# Designing a nanobody against a DUF4143 domain-containing protein

The target is a DUF4143 domain-containing protein from Prevotellaceae, possibly just one domain of it.

Target sequence: MGKPRQNTWYGLAFERICMLHIPQIKKRLGIEQIYTEYYSWRSKCSTPAAQIDLLIERADHLINLCEIKYSQSPYTITKEEELHIRTRMADFVEETGVRHGILPTLITTFGIRPNAHSAIAQVQLTMDDLFDDMG

Starting nanobody, numbered sequentially along the chain: DVQLQESGGGSVQAGGSLTLSCTASGLISRIDSMGWYRQAPGKERELIATIWYNGATYYKDSVQGRFIITRDNTGDNTKSTVTLQMNRLKPEDTAVYYCNTWDTRTATSTWGQGTRVTVSS

Predicted starting complex, target first:
């Protein structure tokens, strides 16, 4: 349980945990044997600047466009958040010119609460997936 | 506007095969990917297979090796057709299957009406 400002702290910590566990993310995505590069991205053109937490660029011509969301319960994707994810994908492709297929991937602490907007999370990982070495 | 026409589906015994088809028409020149989601009773709609214009494919782990998504490569610019070959079907594959398209430049998606697939034990 956190105070309102401590959710920002927990969100930053969860992002760092994800970055420290890229090999486990790749295992859960089934791409351990595929050459990958990973990075974050910030738009140079949009206002306010769009930002993507983690991109996993894969040799099979796909990019996992990862959004990392901390929440104390299953994460709810709103209509506004669905639009933001779609727009970030469009901005990323337009600005960078990549020809890869884009896979929206949500990494959340406790999974995603189903609703009319949750289909945008085409690939879903949870915090438990980051620590499940017995896979 | 993009319009989707879905076909295929039906009932089969476990171990059987079915083919789904989805044809997009209308403003299709900018469709970046087409694919299928499925929704079993009481479960979430989940992405199972996607194919991009560059030929790359994605499969959910539970269908990898059993399902094959392909795109029609004929030169008819007025339509885009994808096919999902579903092999070695299991009762767990019982669901309504929804065709989906995505256009990155407009940030838009179109959904089909759904095609029922039933797999009996």
């Amino acid at each position: 349980m956190g105070k309102p400002r401590q959710n920002t702290w927990y969100g930053l910590a969860f992002e760092r945990i994800c970055m420290l566990h890229i090999p486990q993310i790749k295992k859960r995505l089934g791409i351990e044997q595929i050459y990958t590069e990973y990075y974050s991205w910030r738009s140079k053109c949009s206002t306010p600047a769009a930002q993507i937490d983690l991109l996993i660029e894969r040799a099979d011509h796909l990019i996992n466009l990862c959004e990392i969301k901390y929440s104390q319960s299953p994460y709810t994707i709103t209509k506004e958040e669905e639009l933001h994810i779609r727009t970030r994908m469009a901005d990323f492709v337009e600005e960078t010119g990549v020809r890869h297929g884009i896979l929206p991937t949500l990494i959340t602490t406790f999974g995603i609460r189903p609703n009319a907007h949750s289909a945008i999370a085409q690939v879903q990982l949870t915090m438990d997936d980051l620590f499940d070495d017995m896979g | 506007d993009v319009q989707l026409q879905e076909s295929g589906g039906g009932s089969v015994q476990a171990g059987g095969s079915l083919t789904l088809s989805c044809t997009a028409s209308g403003l299709i020149s900018r469709i970046d990917s087409m694919g299928w989601y499925r929704q079993a009773p009481g479960k979430e709609r989940e992405l199972i297979a996607t194919i991009w214009y560059n030929g790359a494919t994605y499969y959910k782990d539970s269908v990898q090796g059993r399902f094959i998504i392909t795109r029609d490569n004929t030169g008819d610019n007025t339509k885009s057709t994808v096919t999902l070959q579903m092999n070695r079907l299991k009762p767990e594959d019982t669901a309504v299957y929804y065709c989906n398209t995505w256009d990155t430049r407009t940030a838009t998606s179109t959904w089909g009406q759904g095609t029922r697939v039933t797999v009996s034990s």

None of these binders has been made or assayed, so every structure and binding effect here is a prediction.

## The CDR2 and CDR3 loops

The first mutant combines W52F in CDR2 with T104L in CDR3, and it scores above the starting design. Phe52 keeps tryptophan's contacts with the target's Leu62, Gly101 and Leu103 and adds Ile102, while the binder's Tyr53 gains a hydrogen bond to the backbone of target Arg99. Leu104 meets the same helix residues as threonine did, Met89 and Val93, but with a fully nonpolar side chain. Either mutation could improve the hydrophobic fit, and both go forward into the current lead.

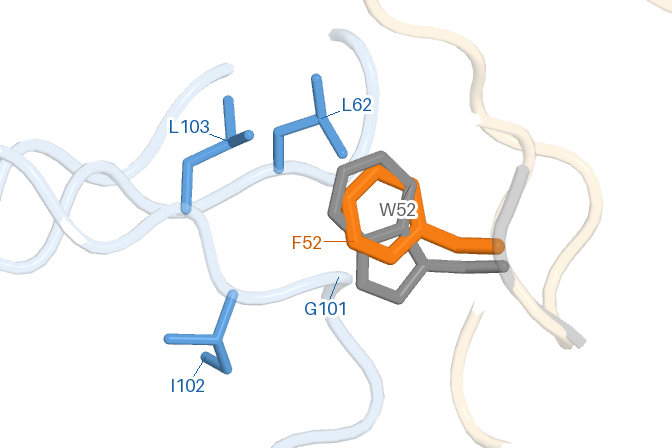
W52F beside target Leu62, Gly101, Ile102 and Leu103, with the old side chain in gray, the new one in orange and target residues in blue. Each close-up shows one of several predicted models, with close polar atoms joined by dashes; only those that persist from model to model count as bonds in the text.

With A56Q and L104F, predicted binding is much weaker. In CDR2, Ala56 rests against the target's His61 and Leu62, whereas glutamine retains only His61. Phe104 keeps target Met89 but trades Val93 for Ile102. The binder also loses backbone hydrogen bonds from Tyr53 to target Arg99 and from Asn54 to target His61, along with Tyr58's contact with target Val123. One or both larger side chains may be pushing CDR2 out of place.

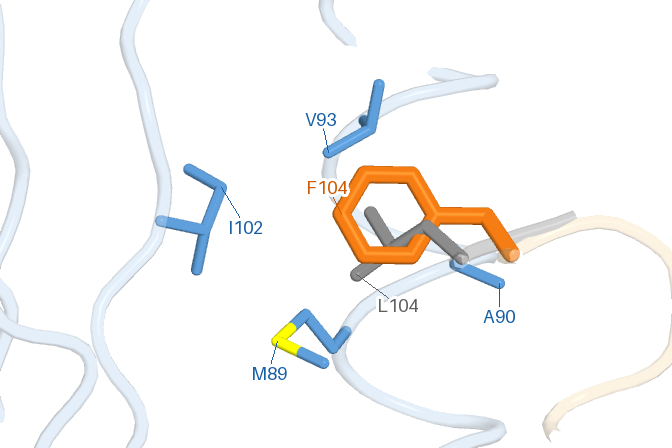
L104F with target Met89, Ala90, Val93 and Ile102.

A mutant carrying F52L, A56I and S109T scores far below the current lead. The prediction cannot place it reliably, so there are no new contacts to read. It removes the ring that lies on the target's strands, puts a branched side chain beside target His61 and Leu62, and alters a CDR3 serine that only grazes target Arg86. Their effects cannot be separated.

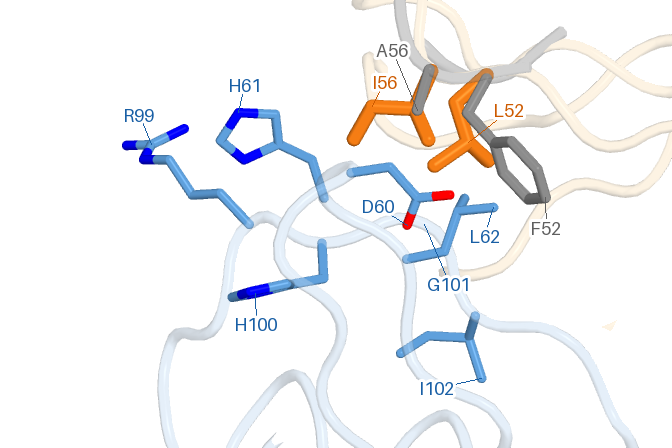
F52L and A56I laid onto the lead's pose, near target His61, Leu62, Gly101 and Ile102.

## The Arg86 helix and the neighboring strands

A107R, alone in CDR3, is predicted to bind more tightly. Alanine touches only the target's Arg86, while arginine keeps that contact and extends along the helix to Thr87. Its long side chain probably covers more of the surface, and its positive charge may suit the nearby target Asp91. Arg107 joins the lead.

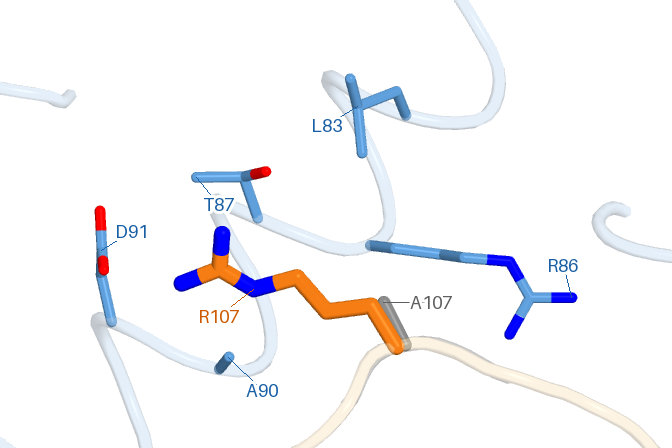
A107R with target Leu83, Arg86, Thr87, Ala90 and Asp91.

Pairing Y58V with R107T gives a poorer predicted binder. In CDR2, Tyr58 spans the target's Leu103 and Val123. Valine keeps Leu103 and picks up Leu62 but loses Val123, and the hydrogen bond from framework Tyr37 to target Gln122 disappears. Thr107 still touches target Arg86 and makes a backbone hydrogen bond to it, yet no longer reaches Thr87. Both shorter side chains give up a contact, so either could be responsible.

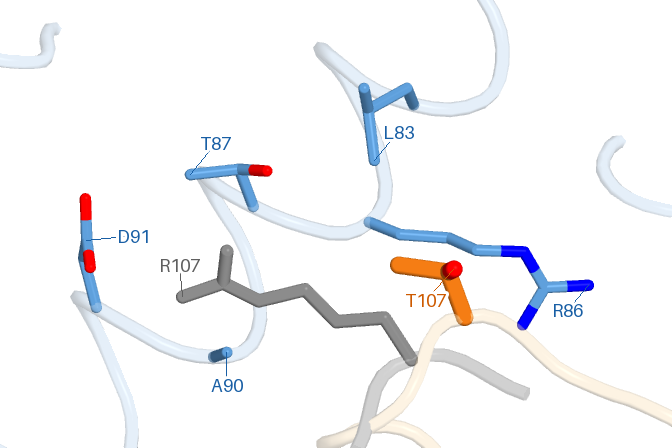
R107T with target Leu83, Arg86, Thr87, Ala90 and Asp91.

The combination of F52L, L104R and R107I is predicted to bind far worse. No dependable binding arrangement emerges. Besides removing the ring at 52 and the arginine at 107, it puts a charge where leucine meets the target's nonpolar Met89 and Val93. That could be costly, though this mutant cannot single it out.

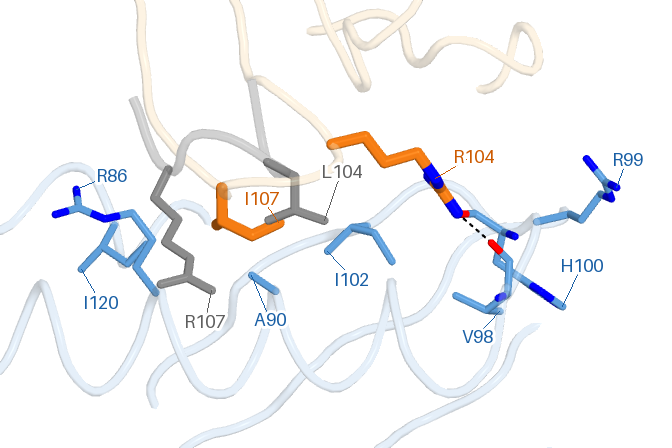
R107I and L104R, with target residues including Arg86, Ala90, Arg99 and Ile102.

## CDR2 and the Leu62 and Leu103 patch

T57N with Y58A scores far below the current lead. Position 57 only brushes the target's Leu62, whether it holds threonine or asparagine. The contacts change more at 58, where alanine hardly reaches target Leu62 and Leu103 and leaves Val123 altogether. Hydrogen bonds from the binder's Tyr37 to target Gln122 and from Ser109 to target Arg86 also go. Losing the ring is the likelier cause, although it is not isolated here.

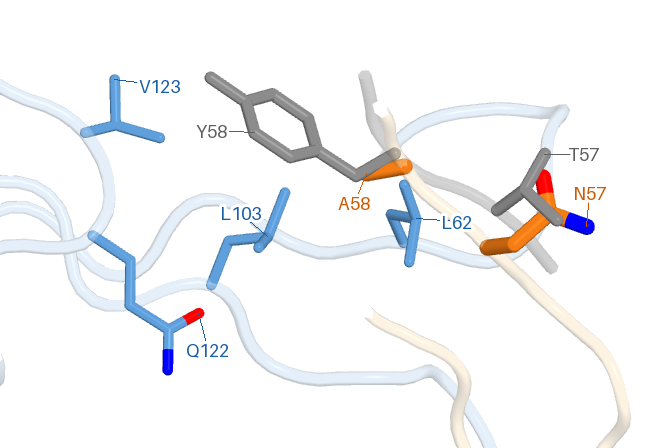
Y58A and T57N with target Leu62, Leu103, Gln122 and Val123.

F52S by itself makes a much poorer predicted binder. The model no longer settles on a trustworthy complex. Phe52 covers the target's Leu62, Gly101, Ile102 and Leu103, and because glycine has no side chain, a flat ring can lie close to the strand there. Small, polar serine presumably leaves this patch unfilled.

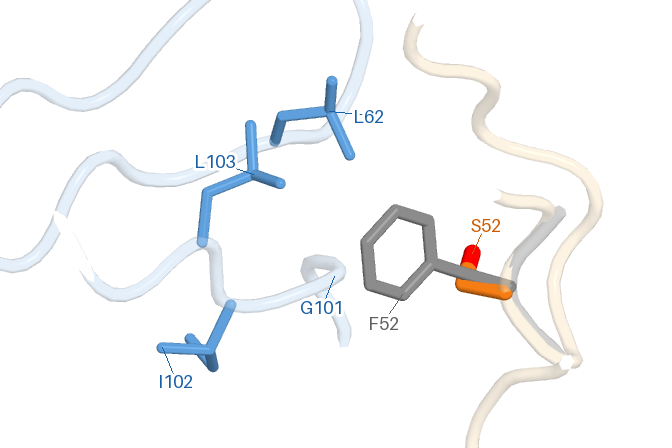
F52S laid onto the lead's pose, with target Leu62, Gly101, Ile102 and Leu103.

The single mutant Y58N is predicted to bind much more weakly. Asparagine still touches the target's Leu103 but falls short of Val123, and the bond between binder Tyr37 and target Gln122 is lost again. A short amide seems a poor substitute for a broad ring against two hydrophobic side chains.

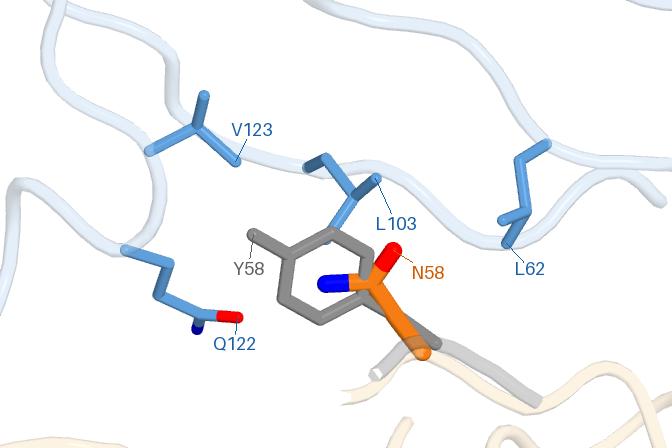
Y58N with target Leu62, Leu103, Gln122 and Val123.

Lysine at the same position, Y58K, scores far below the lead. Its placement is too uncertain to interpret. Lysine has length, but it is flexible and would bring a positive charge to the target's Leu103 and Val123, with target Arg58 nearby. Both shape and charge may count against it.

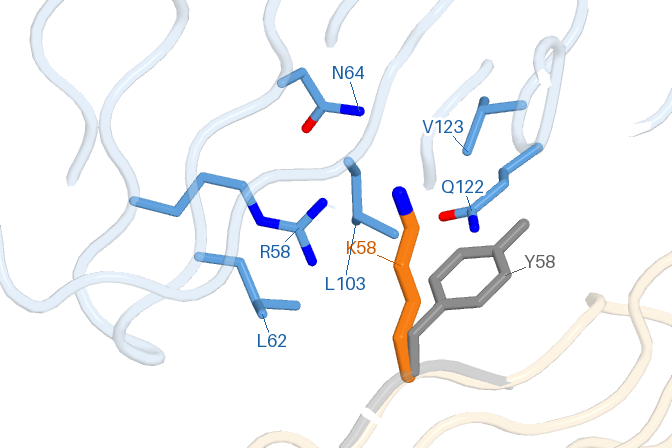
Y58K laid onto the lead's pose, with target Arg58, Leu62, Leu103, Gln122 and Val123.

When F52L is paired with CDR3's R107V, the mutant is predicted to bind far worse. It finds no convincing position on the target. Valine would probably lack arginine's reach to target Thr87, and leucine lacks phenylalanine's flat face. F52L is common to several such results, which casts suspicion on it without isolating it.

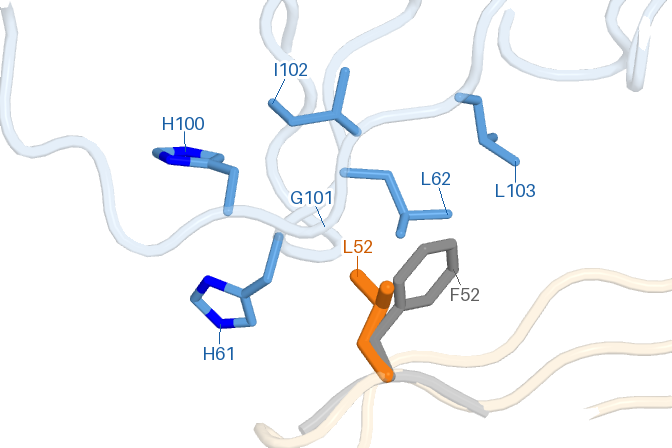
F52L laid onto the lead's pose, with target His61, Leu62, Gly101, Ile102 and Leu103.

Two CDR2 mutations, N54L and Y58L, together give a much poorer predicted binder. The modelled complex is unreliable here too. In the lead, Asn54 hydrogen-bonds to the backbone of the target's His61 and Arg99, which a leucine side chain cannot do. The mutant also gives up the ring over target Leu103 and Val123, so either loss might explain the drop.

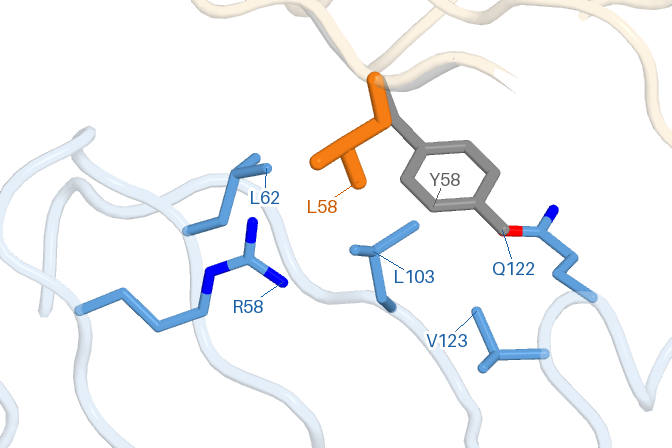
Y58L laid onto the lead's pose, with target Arg58, Leu62, Leu103, Gln122 and Val123.

## Positions 102 and 104 and the CDR2 face

The triple mutant R30S, T57A and W102F is predicted to bind better than the current lead. Position 30 in CDR1 has no consistent target contact before or after, and position 57 still only skims target Leu62. In CDR3, Phe102 meets the same target residues as tryptophan: Arg86, Met89 and Ile120. What is new is a hydrogen bond from the binder's Arg107 to target Thr87, and another from the backbone of Thr108 to target Arg86. The smaller ring may let the loop settle against the helix, but no mutation can be credited individually. All three are carried forward.

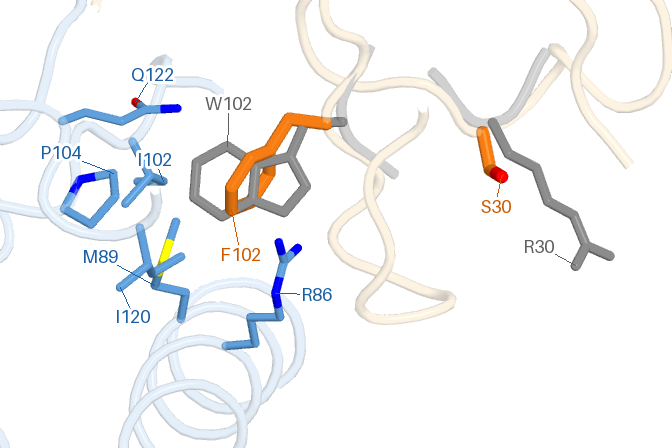
W102F and R30S, with target residues including Arg86, Met89, Ile102 and Ile120.

Combining F52L with F102L scores far below this new lead. No credible docking is found. One ring is removed from the target's strands around Gly101 and another from the site formed by target Arg86, Met89 and Ile120. Hydrophobicity alone apparently does not suffice at one or both sites, but since F52L is present, this says little about leucine at 102.

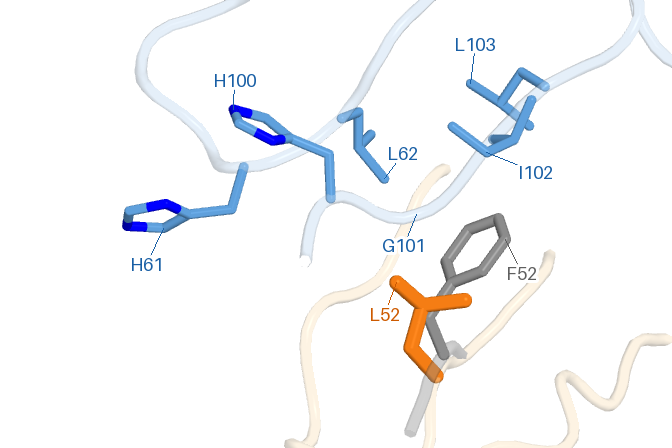
F52L laid onto the lead's pose, with target His61, Leu62, Gly101, Ile102 and Leu103.

F102Y with L104I scores about level with the current lead. Tyr102 retains the target's Arg86, Met89 and Ile120, and Ile104 adds target Ala90 and Ile102 to Met89 and Val93. The binder's Arg107 gains contact with target Ala90 and a backbone hydrogen bond to Arg86, while Thr108 loses its own bond to that residue. These conservative swaps appear to be tolerated together, but the added contacts bring no clear gain and the lead stays unchanged.

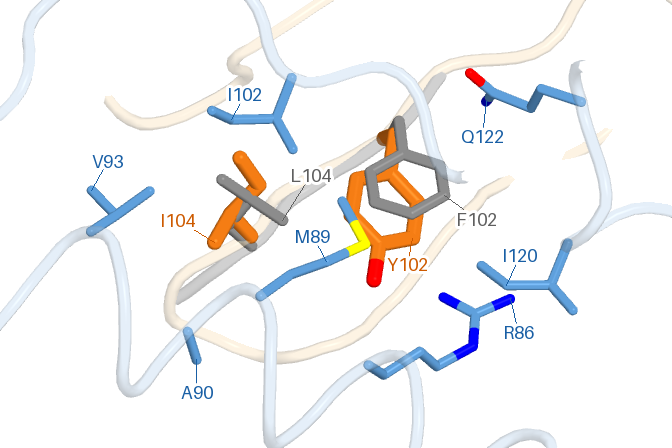
L104I and F102Y with target Arg86, Met89, Ala90, Val93, Ile102 and Ile120.

For F52V with Y58Q, the prediction is much weaker binding. The binder's orientation is left unresolved. Valine is probably too short to cover the target's Leu62 to Leu103 patch as phenylalanine does, and glutamine offers a polar tip to target Leu103 and Val123. The result agrees with the earlier ring replacements at both positions.

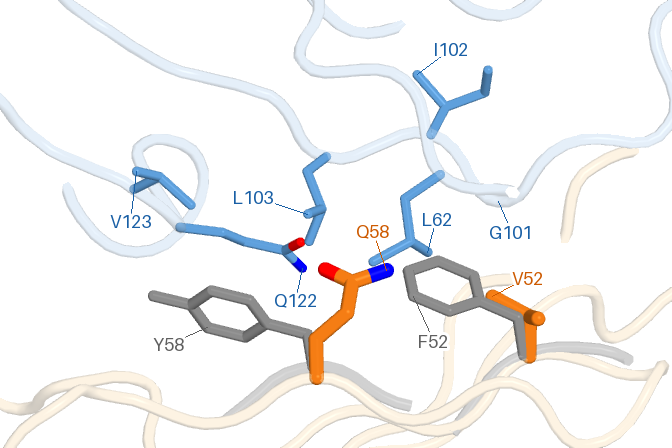
Y58Q and F52V laid onto the lead's pose, with target Leu62, Gly101, Ile102, Leu103, Gln122 and Val123.

On its own, Y58L is predicted to bind far worse than the current lead. Leucine holds the target's Leu103 but not Val123. The binder's Tyr53 gains a hydrogen bond to the backbone of target Arg99, but Tyr37 loses its bond to target Gln122, Phe52 loses target Ile102, and Ala56 loses target His61. Even a sizeable nonpolar side chain fails to replace tyrosine, which suggests that its shape and reach help seat the surrounding binder surface.

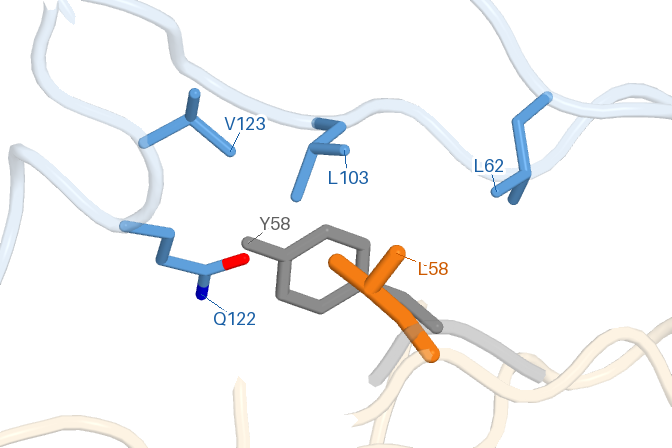
Y58L with target Leu62, Leu103, Gln122 and Val123.

## What this target wants from a binder

The best design carries R30S, W52F, T57A, W102F, T104L and A107R. It scores far above the starting nanobody, and its interface is predicted with confidence.

Best design: DVQLQESGGGSVQAGGSLTLSCTASGLISSIDSMGWYRQAPGKERELIATIFYNGAAYYKDSVQGRFIITRDNTGDNTKSTVTLQMNRLKPEDTAVYYCNTFDLRTRTSTWGQGTRVTVSS

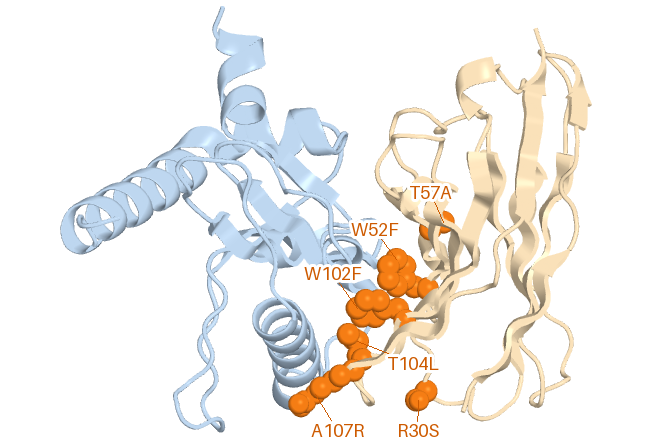
The whole final complex, with the target in pale blue, the binder in pale orange and side chains that differ from the start as orange spheres.

On the target's strands, the predictions favor two aromatic residues in CDR2: Phe52 over Leu62 and Gly101 to Leu103, and Tyr58 across Leu103 and Val123. Between them, the best design keeps Asn54 for backbone hydrogen bonds to target His61 and Arg99, and a small Ala56. Those two were only changed alongside other mutations, so the case for them is weaker.

On the helix, the predictions favor an aromatic at binder position 102 against target Arg86, Met89 and Ile120, and leucine or isoleucine at 104 against Met89 and Val93. Arginine at 107 is the one gain traced to a single mutation, and in the best design it hydrogen-bonds to target Thr87 and forms a salt bridge with Asp91. The binder's Thr108 and Ser109 add hydrogen bonds to target Arg86.

The framework contributes as well: Tyr37 bonds to target Ala119 and Gln122, Glu44 touches Pro114, Leu47 meets Gln122, and Trp111 lies against Ala119.

Above all, the predictions favor avoiding non-aromatic residues at 52 and 58, since every mutant with one scores below its lead. Larger side chains at 56, a ring or charge at 104, and shorter side chains at 107 also look unfavorable, though that evidence comes from combined mutations.